# Nanobody mutations against an endonuclease domain-containing protein

Target, an endonuclease domain-containing protein from Brevundimonas vesicularis: MSLPEVLIWQRIRGHGFRRQHALGVFILDFYRAKDRLCIEIDGQQHDLARDARRDAWLADKDVRTIRIPATAVLNDPDAVAEFILSL

Starting nanobody, numbered sequentially like the target: QVQLVESGGGLAQAGGSLRLSCAASGRTSNYPIFAWFRQPPGKEREFVAAGFWSISRTYYADSVKGRFTISRDNAKNTVYLQMNSLKPEDTAVYYCAAGNTYDYDSPSGYDYWGQGTQVTVSS

A model of the two together, with the target as the first chain:
């Protein structure tokens, strides 16, 4: 796990999330099965077209996706965690 | 599928106030982050303010801090922008936006946009 992923995990563990959850061909950074919530930490240059296909595939499975830039986590991991846990 | 409809724009004098509203409908729970952007004449769209449906945290562009207040009414599914101490530089089309990306000050983080409402501030 990357540093941003570690920082988030430290704050959301014990709140129903699983790390590195496999779903189809995708590995989800954090997944809460109770309400089918995926949290994605975007830590590298991303392909907007590929992201759109991934998001559409997940939405077809009733998985809502919330995306978080790695820089936002590094800037204020507590604020990001507060937001995630409010979902 | 989120629909956003802005209202409350118009003409104001410098030093005056306006209150913008943004009515949201559709699958808004999938898009928990909301924002106001503005496009001044001849310029690119710029960030104004952002907030969240589920927490009280807010963010502002430096140019509007202390003058503008973003808020929401969850029961009405409506976002507001209270604009005080208006300046001619605040003249712009104001857009409400909704997104699922915690990149609150970037237009690319928002999937749905309203049609915009014109704000004109005369000196």
């Amino acid at each position: 796990m990357s540093l941003p992923e570690v920082l988030i995990w430290q704050r959301i563990r014990g709140h129903g999330f699983r790390r590195q959850h496999a779903l189809g061909v995708f590995i989800l950074d954090f997944y809460r099965a109770k309400d089918r919530l995926c949290i994605e930490i975007d830590g590298q240059q991303h392909d907007l077209a590929r992201d759109a296909r991934r998001d559409a595939w997940l939405a077809d499975k009733d998985v809502r996706t919330i995306r978080i830039p790695a820089t936002a986590v590094l800037n204020d991991p507590d604020a990001v965690a507060e937001f995630i846990l409010s979902l | 599928q989120v629909q956003l409809v802005e209202s409350g724009g118009g003409l104001a004098q410098a030093g005056g106030s306006l209150r913008l509203s943004c009515a949201a409908s559709g699958r808004t729970s999938n898009y928990p982050i909301f924002a106001w952007f503005r496009q001044p004449p001849g310029k690119e769209r710029e960030f104004v303010a952002a907030g969240f449906w589920s927490i009280s945290r807010t963010y502002y562009a430096d140019s509007v801090k202390g003058r503008f207040t973003i808020s929401r009414d969850n029961a009405k599914n409506t976002v507001y922008l209270q604009m005080n101490s208006l300046k001619p530089e605040d003249t712009a089309v104001y857009y409400c936006a909704a997104g699922n990306t915690y990149d609150y000050d970037s237009p690319s983080g928002y999937d749905y946009w309203g049609q915009g409402t014109q704000v004109t501030v005369s000196s």

All structures here are computed, and every statement about binding is a prediction from those models, not a measurement.

## I33Y and Y102L

What do I33Y and Y102L do to the starting nanobody, our template?

Prediction: They are expected to reduce affinity sharply, and no reliable pose emerges. In the template, I33 (CDR1) touches target F83, while Y102 (CDR3) pairs its backbone with target R67 and lies against I68, A72, V80 and F83. Leucine may underfill that hydrophobic patch, or tyrosine may crowd position 33.

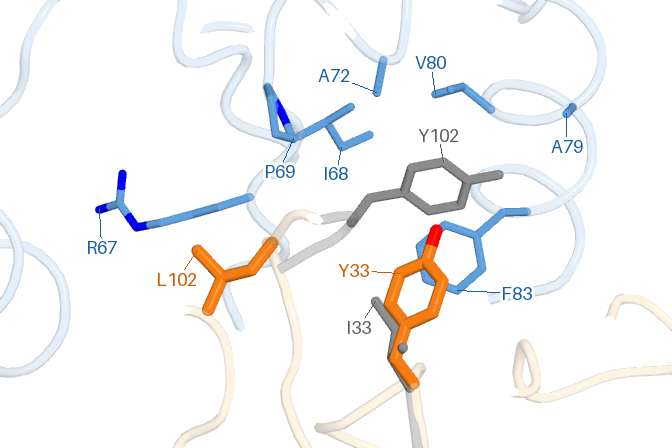
Y102L and I33Y overlaid on the template's pose near target I68, V80 and F83, with old side chains gray, new ones orange and target residues blue. These views use one predicted model apiece and draw its polar contacts as dashes; only those that persist from model to model count as bonds in the text.

## I33Y and R57N

What if I33Y comes with R57N?

Prediction: A large drop in affinity is expected, again without a dependable pose. R57 (CDR2) normally touches target A79 and forms a salt bridge with E82, which neutral asparagine cannot make. I33Y is common to both designs but is never tested alone.

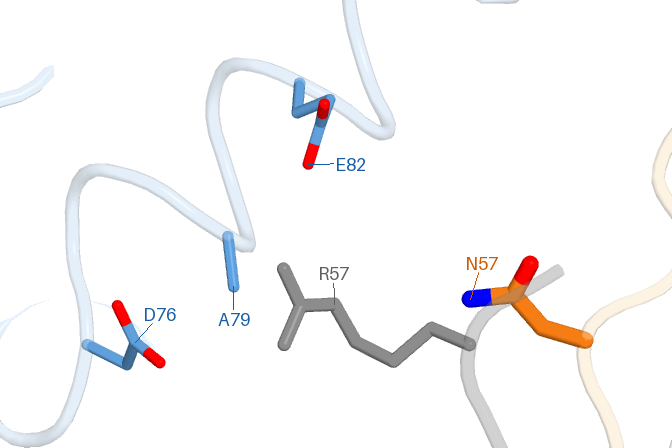
R57N beside target D76, A79 and E82.

## P32A and I55G

How do P32A and I55G fare?

Prediction: This pair is expected to reduce affinity greatly, leaving the placement uncertain. P32 (CDR1) rests on target I66, F83 and L87, and I55 (CDR2) on E82 and F83. Both mutations remove nonpolar surface and may loosen their loops.

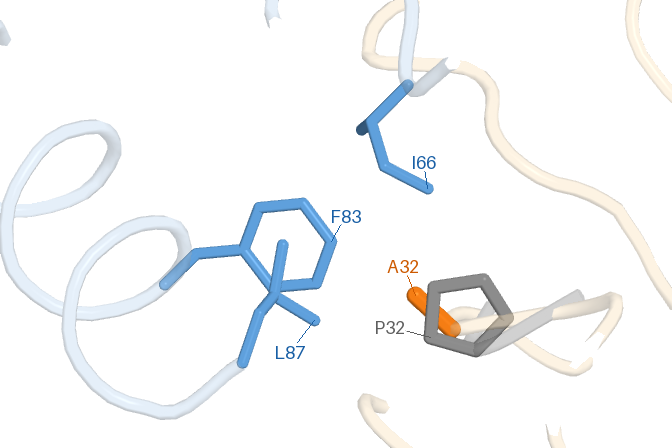
P32A overlaid on the template's pose near target I66, F83 and L87.

## I55K and D103T

What follows from I55K and D103T?

Prediction: Affinity is expected to fall. K55 keeps target F83 and adds a salt bridge to E82, but binder R57 leaves A79, perhaps because two positive side chains now share one acid. Target P69 gains contact with binder T101, yet T103 only grazes it where D103 sat against it.

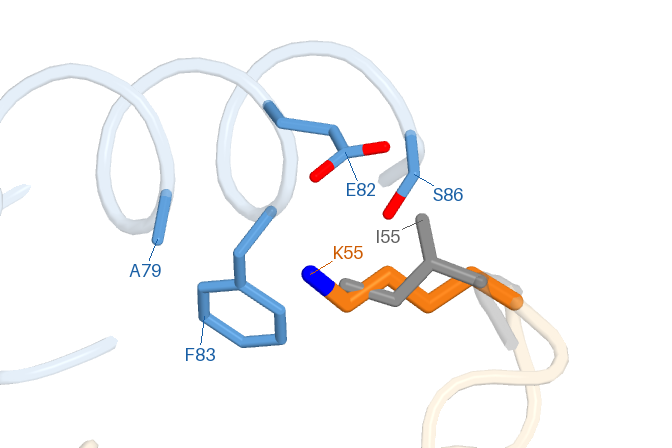
I55K near target E82 and F83.

## S29D and R57G

Do S29D and R57G alter binding?

Prediction: They are expected to reduce affinity. D29 (CDR1) preserves serine's backbone hydrogen bond to target R64. Glycine gives up R57's contacts with target A79 and E82, and binder I55 also loses E82, so CDR2 is the likelier source of the loss.

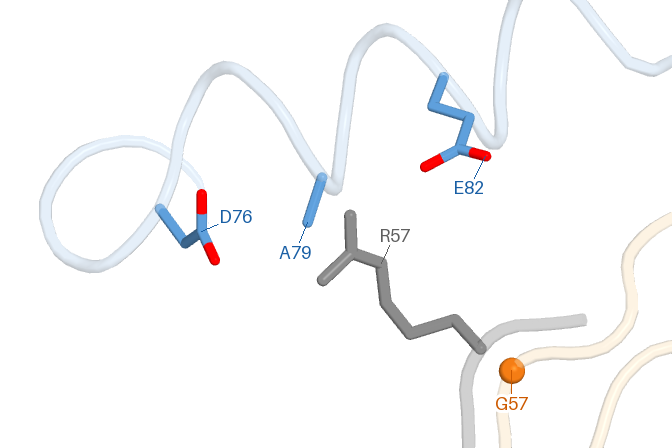
R57G near target A79 and E82.

## T101W and Y102W

What happens with T101W and Y102W in CDR3?

Prediction: Expect much lower affinity. W101 extends threonine's contact with target R67 to D42 and P69, while W102 keeps tyrosine's contacts and adds A79. These gains do not explain the result, though the bulky rings may fit with strain.

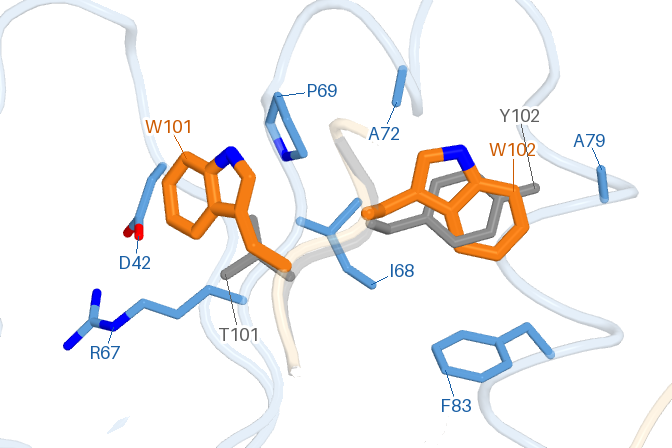
T101W and Y102W near target D42, R67, P69 and F83.

## S54H and R57A

How does CDR2 respond to S54H and R57A?

Prediction: The mutations are expected to reduce affinity. H54 trades serine's hydrogen bond to target S86 for contact with F83, and A57 touches A72 with no salt bridge to E82. The nanobody shifts, and its new contacts at N30 and F52 apparently fail to offset losses at S29, P32 and I33.

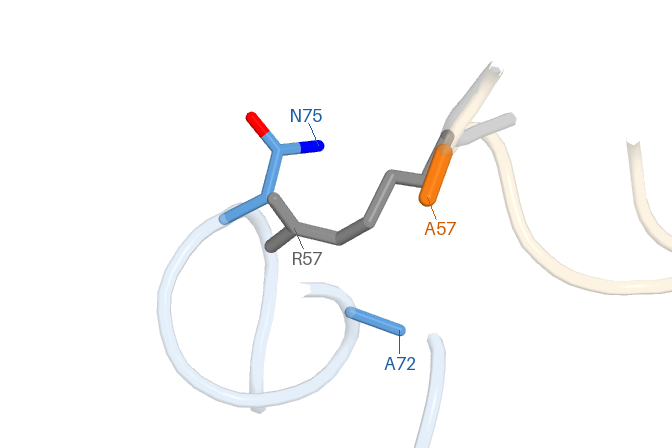
R57A near target A72 and N75, with the old binder overlaid on the new pose.

## S54D and I55L

What about S54D with I55L?

Prediction: A steep decline in affinity is expected. Neither new residue holds onto the target, forfeiting S86, E82 and F83. Binder S29 also loses target R64, and P32 loses F83 and L87, though N100 gains a hydrogen bond to target D55. Aspartate may be unwelcome near the target's acidic E82.

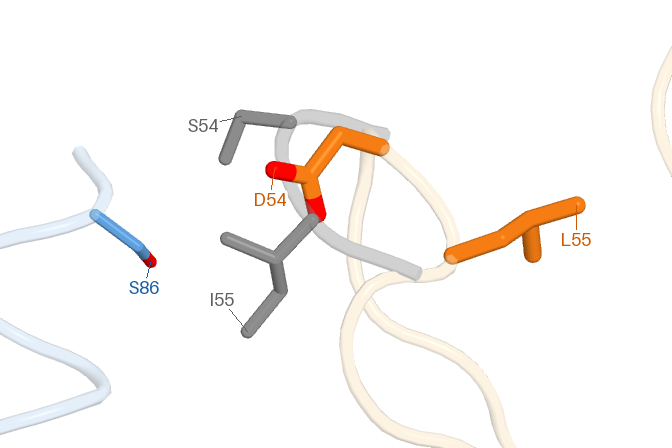
S54D and I55L near target S86, with the old binder overlaid on the new pose.

## I55M and N100V

What is the effect of I55M and N100V?

Prediction: Together they are expected to reduce affinity severely, and the pose is unresolved. N100 (CDR3) hydrogen-bonds to the backbones of target T65 and R67, along a strand. Valine has no polar side chain to offer there, and methionine may sit differently against target E82 and F83.

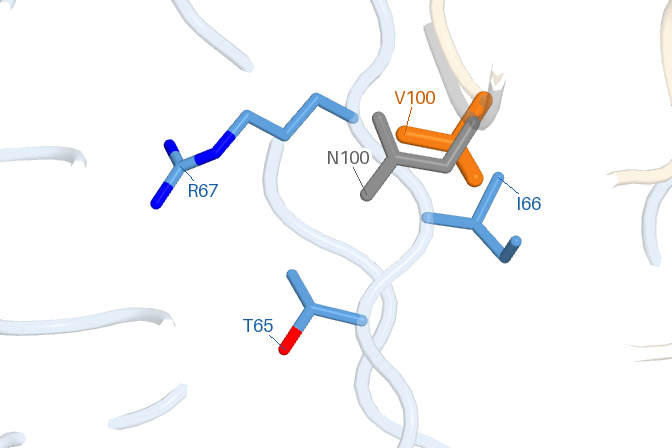
N100V overlaid on the template's pose beside target T65, I66 and R67.

## F52I and Y59L

Do F52I and Y59L matter?

Prediction: Affinity is expected to drop heavily, with no trustworthy pose. Both remove rings from CDR2, where F52 meets target F83 and Y59 just brushes A79. Lost aromatic packing at 52 is a plausible cause.

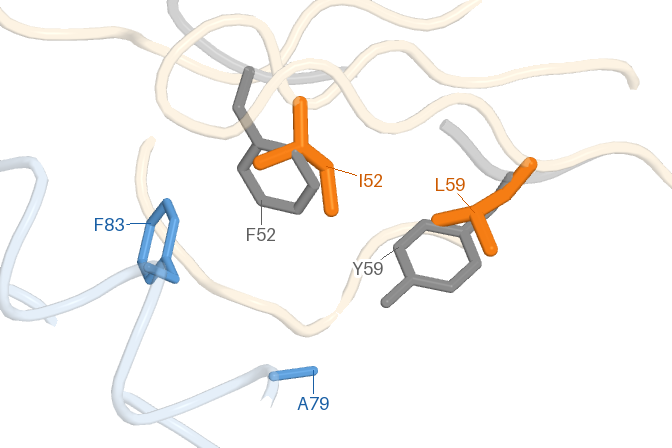
F52I and Y59L near target A79 and F83.

## N30S and I55V

Where do N30S and I55V lead?

Prediction: They are expected to enhance affinity, and this design becomes the template. S30 (CDR1), like asparagine, only skims target R64 and I66. V55 stays against target E82, with less steady contact to F83. Valine keeps isoleucine's branching in a smaller side chain, which may fit more easily, but neither mutation can be credited alone.

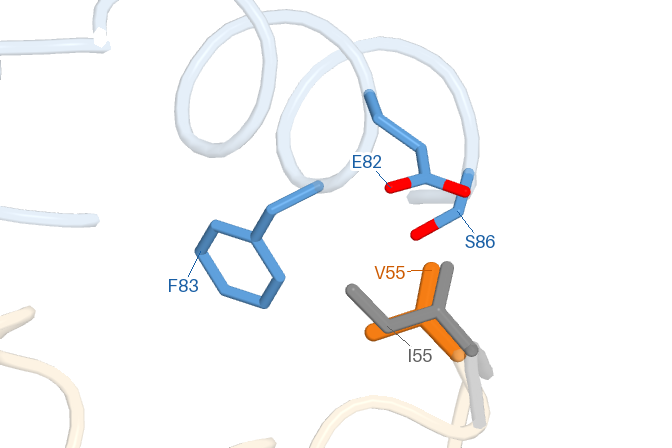
I55V near target E82, F83 and S86.

## S30N and N100Q

How does this template take S30N and N100Q?

Prediction: The pair is expected to reduce affinity markedly. Restored N30 hardly reaches target R64, and Q100 loses both hydrogen bonds to T65 and R67, although binder R57 gains a salt bridge to D76. Since the starting design tolerates N30, glutamine's extra length is the likelier problem.

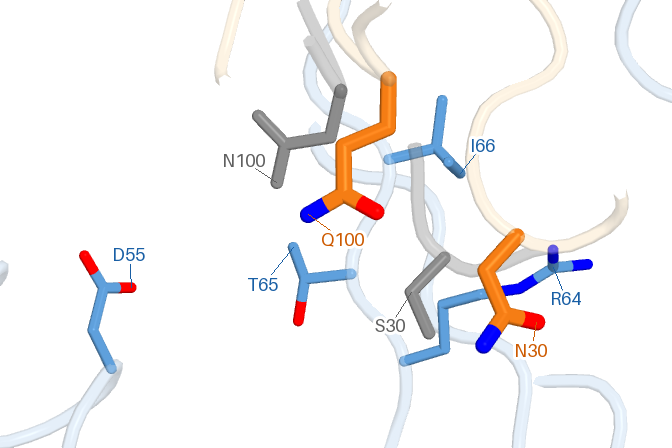
S30N and N100Q near target R64, T65 and I66.

## S29Y and D103P

What comes of S29Y and D103P?

Prediction: Affinity is expected to stay about level, so the template stands. Y29 exchanges the hydrogen bond to target R64 for contact with A59, and P103 leaves P69. In the shifted pose, binder R27 forms a salt bridge with target D60, I33 meets I66 and F52 meets L87. These may balance what P32 and I33 lose around target F83.

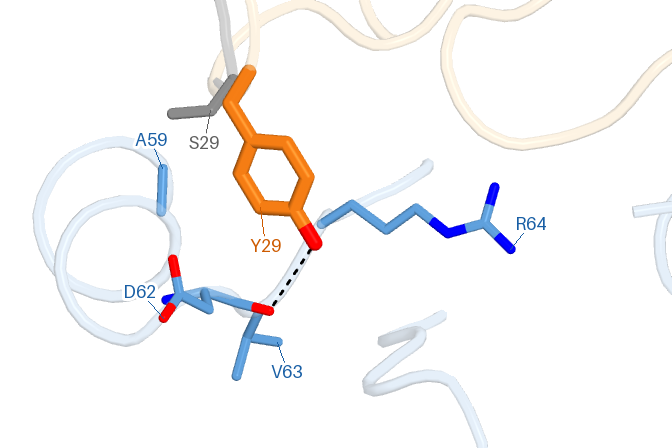
S29Y near target A59 and R64, with the old binder overlaid on the new pose.

## F52I and Y102F

And F52I combined with Y102F?

Prediction: Far lower affinity is expected, and the nanobody finds no convincing placement. F52I again removes a ring from beside target F83. Y102F deletes only a hydroxyl, but its own effect cannot be separated here.

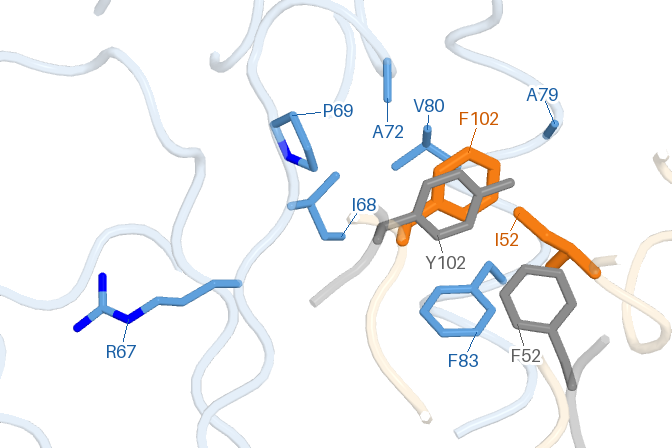
F52I and Y102F near target I68, V80 and F83.

## S30D and Y102W

What changes with S30D and Y102W?

Prediction: This design is expected to reduce affinity substantially. D30 remains marginal beside target R64 and I66, while W102 again keeps tyrosine's contacts and adds A79. Two large losses with different partner mutations suggest that tryptophan suits this patch poorly, though the contacts do not show why.

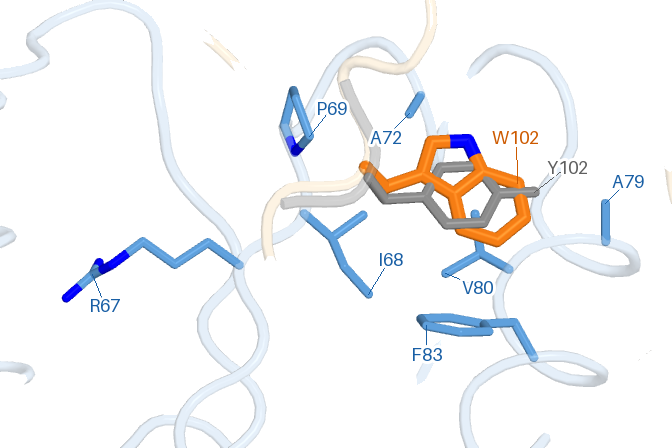
Y102W near target I68, A72, A79, V80 and F83.

## T101S and D111A

How do T101S and D111A in CDR3 compare with the template?

Prediction: They are expected to enhance affinity, and both carry forward into a new template. S101 touches target R67 more lightly than threonine does, and position 111 has no lasting target contact before or after. The contacts leave the gain unexplained; a change in loop shape or charge is possible.

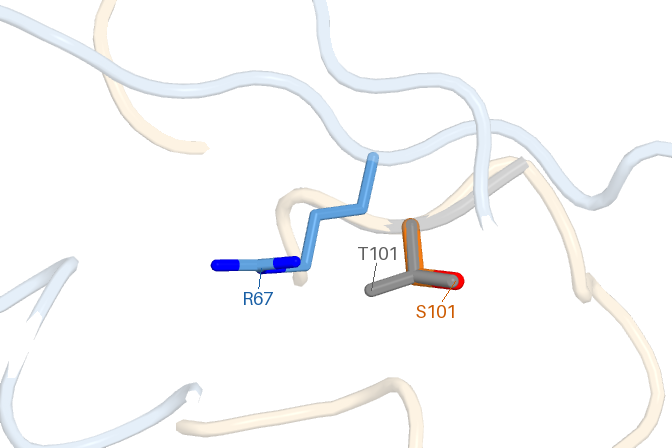
T101S beside target R67.

## S54A and S101R

What results from S54A and S101R?

Prediction: Expect a large reduction in affinity. A54 still touches target S86 but cannot make serine's hydrogen bond, and binder V55 loses the contact with F83 that it has in this template. R101 forms salt bridges with target D42 and D51 but presses against positive R67, so repulsion may offset them.

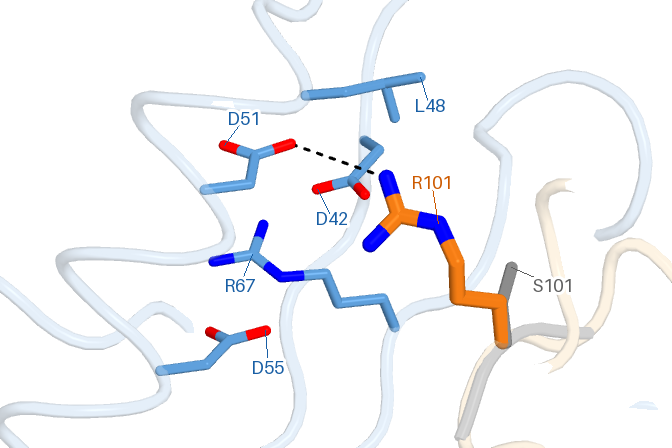
S101R near target D42, D51 and R67.

## What this target wants from a binder

The best design carries N30S, I55V, T101S and D111A. Its modelled interface is confident, and it is expected to enhance affinity greatly over the start.

Final sequence: QVQLVESGGGLAQAGGSLRLSCAASGRTSSYPIFAWFRQPPGKEREFVAAGFWSVSRTYYADSVKGRFTISRDNAKNTVYLQMNSLKPEDTAVYYCAAGNSYDYDSPSGYAYWGQGTQVTVSS

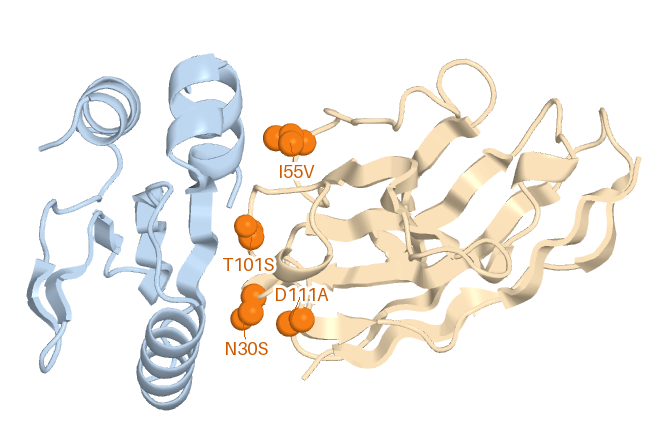
The final complex, with the target pale blue, the binder pale orange and the mutated side chains as orange spheres.

The predictions favor a binder that pairs with the target's strand at T65 and R67 and covers the hydrophobic surface around F83. In CDR3, that means asparagine at 100 for hydrogen bonds and tyrosine at 102 for backbone pairing and packing. Nonpolar P32, I33 and V55, with aromatic F52, complete the cover over target F83.

At the edge, they favor small, polar S54 for target S86 and long, positive R57 for E82. Serine is preferred at binder positions 30 and 101, and alanine at 111, while 29 and 103 appear more tolerant.

Because the mutations come in pairs, these preferences are inferences. The predictions argue against tryptophan at 102, bulky residues at 101, tyrosine at 33, isoleucine at 52 and replacing S54, R57 or N100. Extra contacts or salt bridges alone do not ensure higher predicted affinity.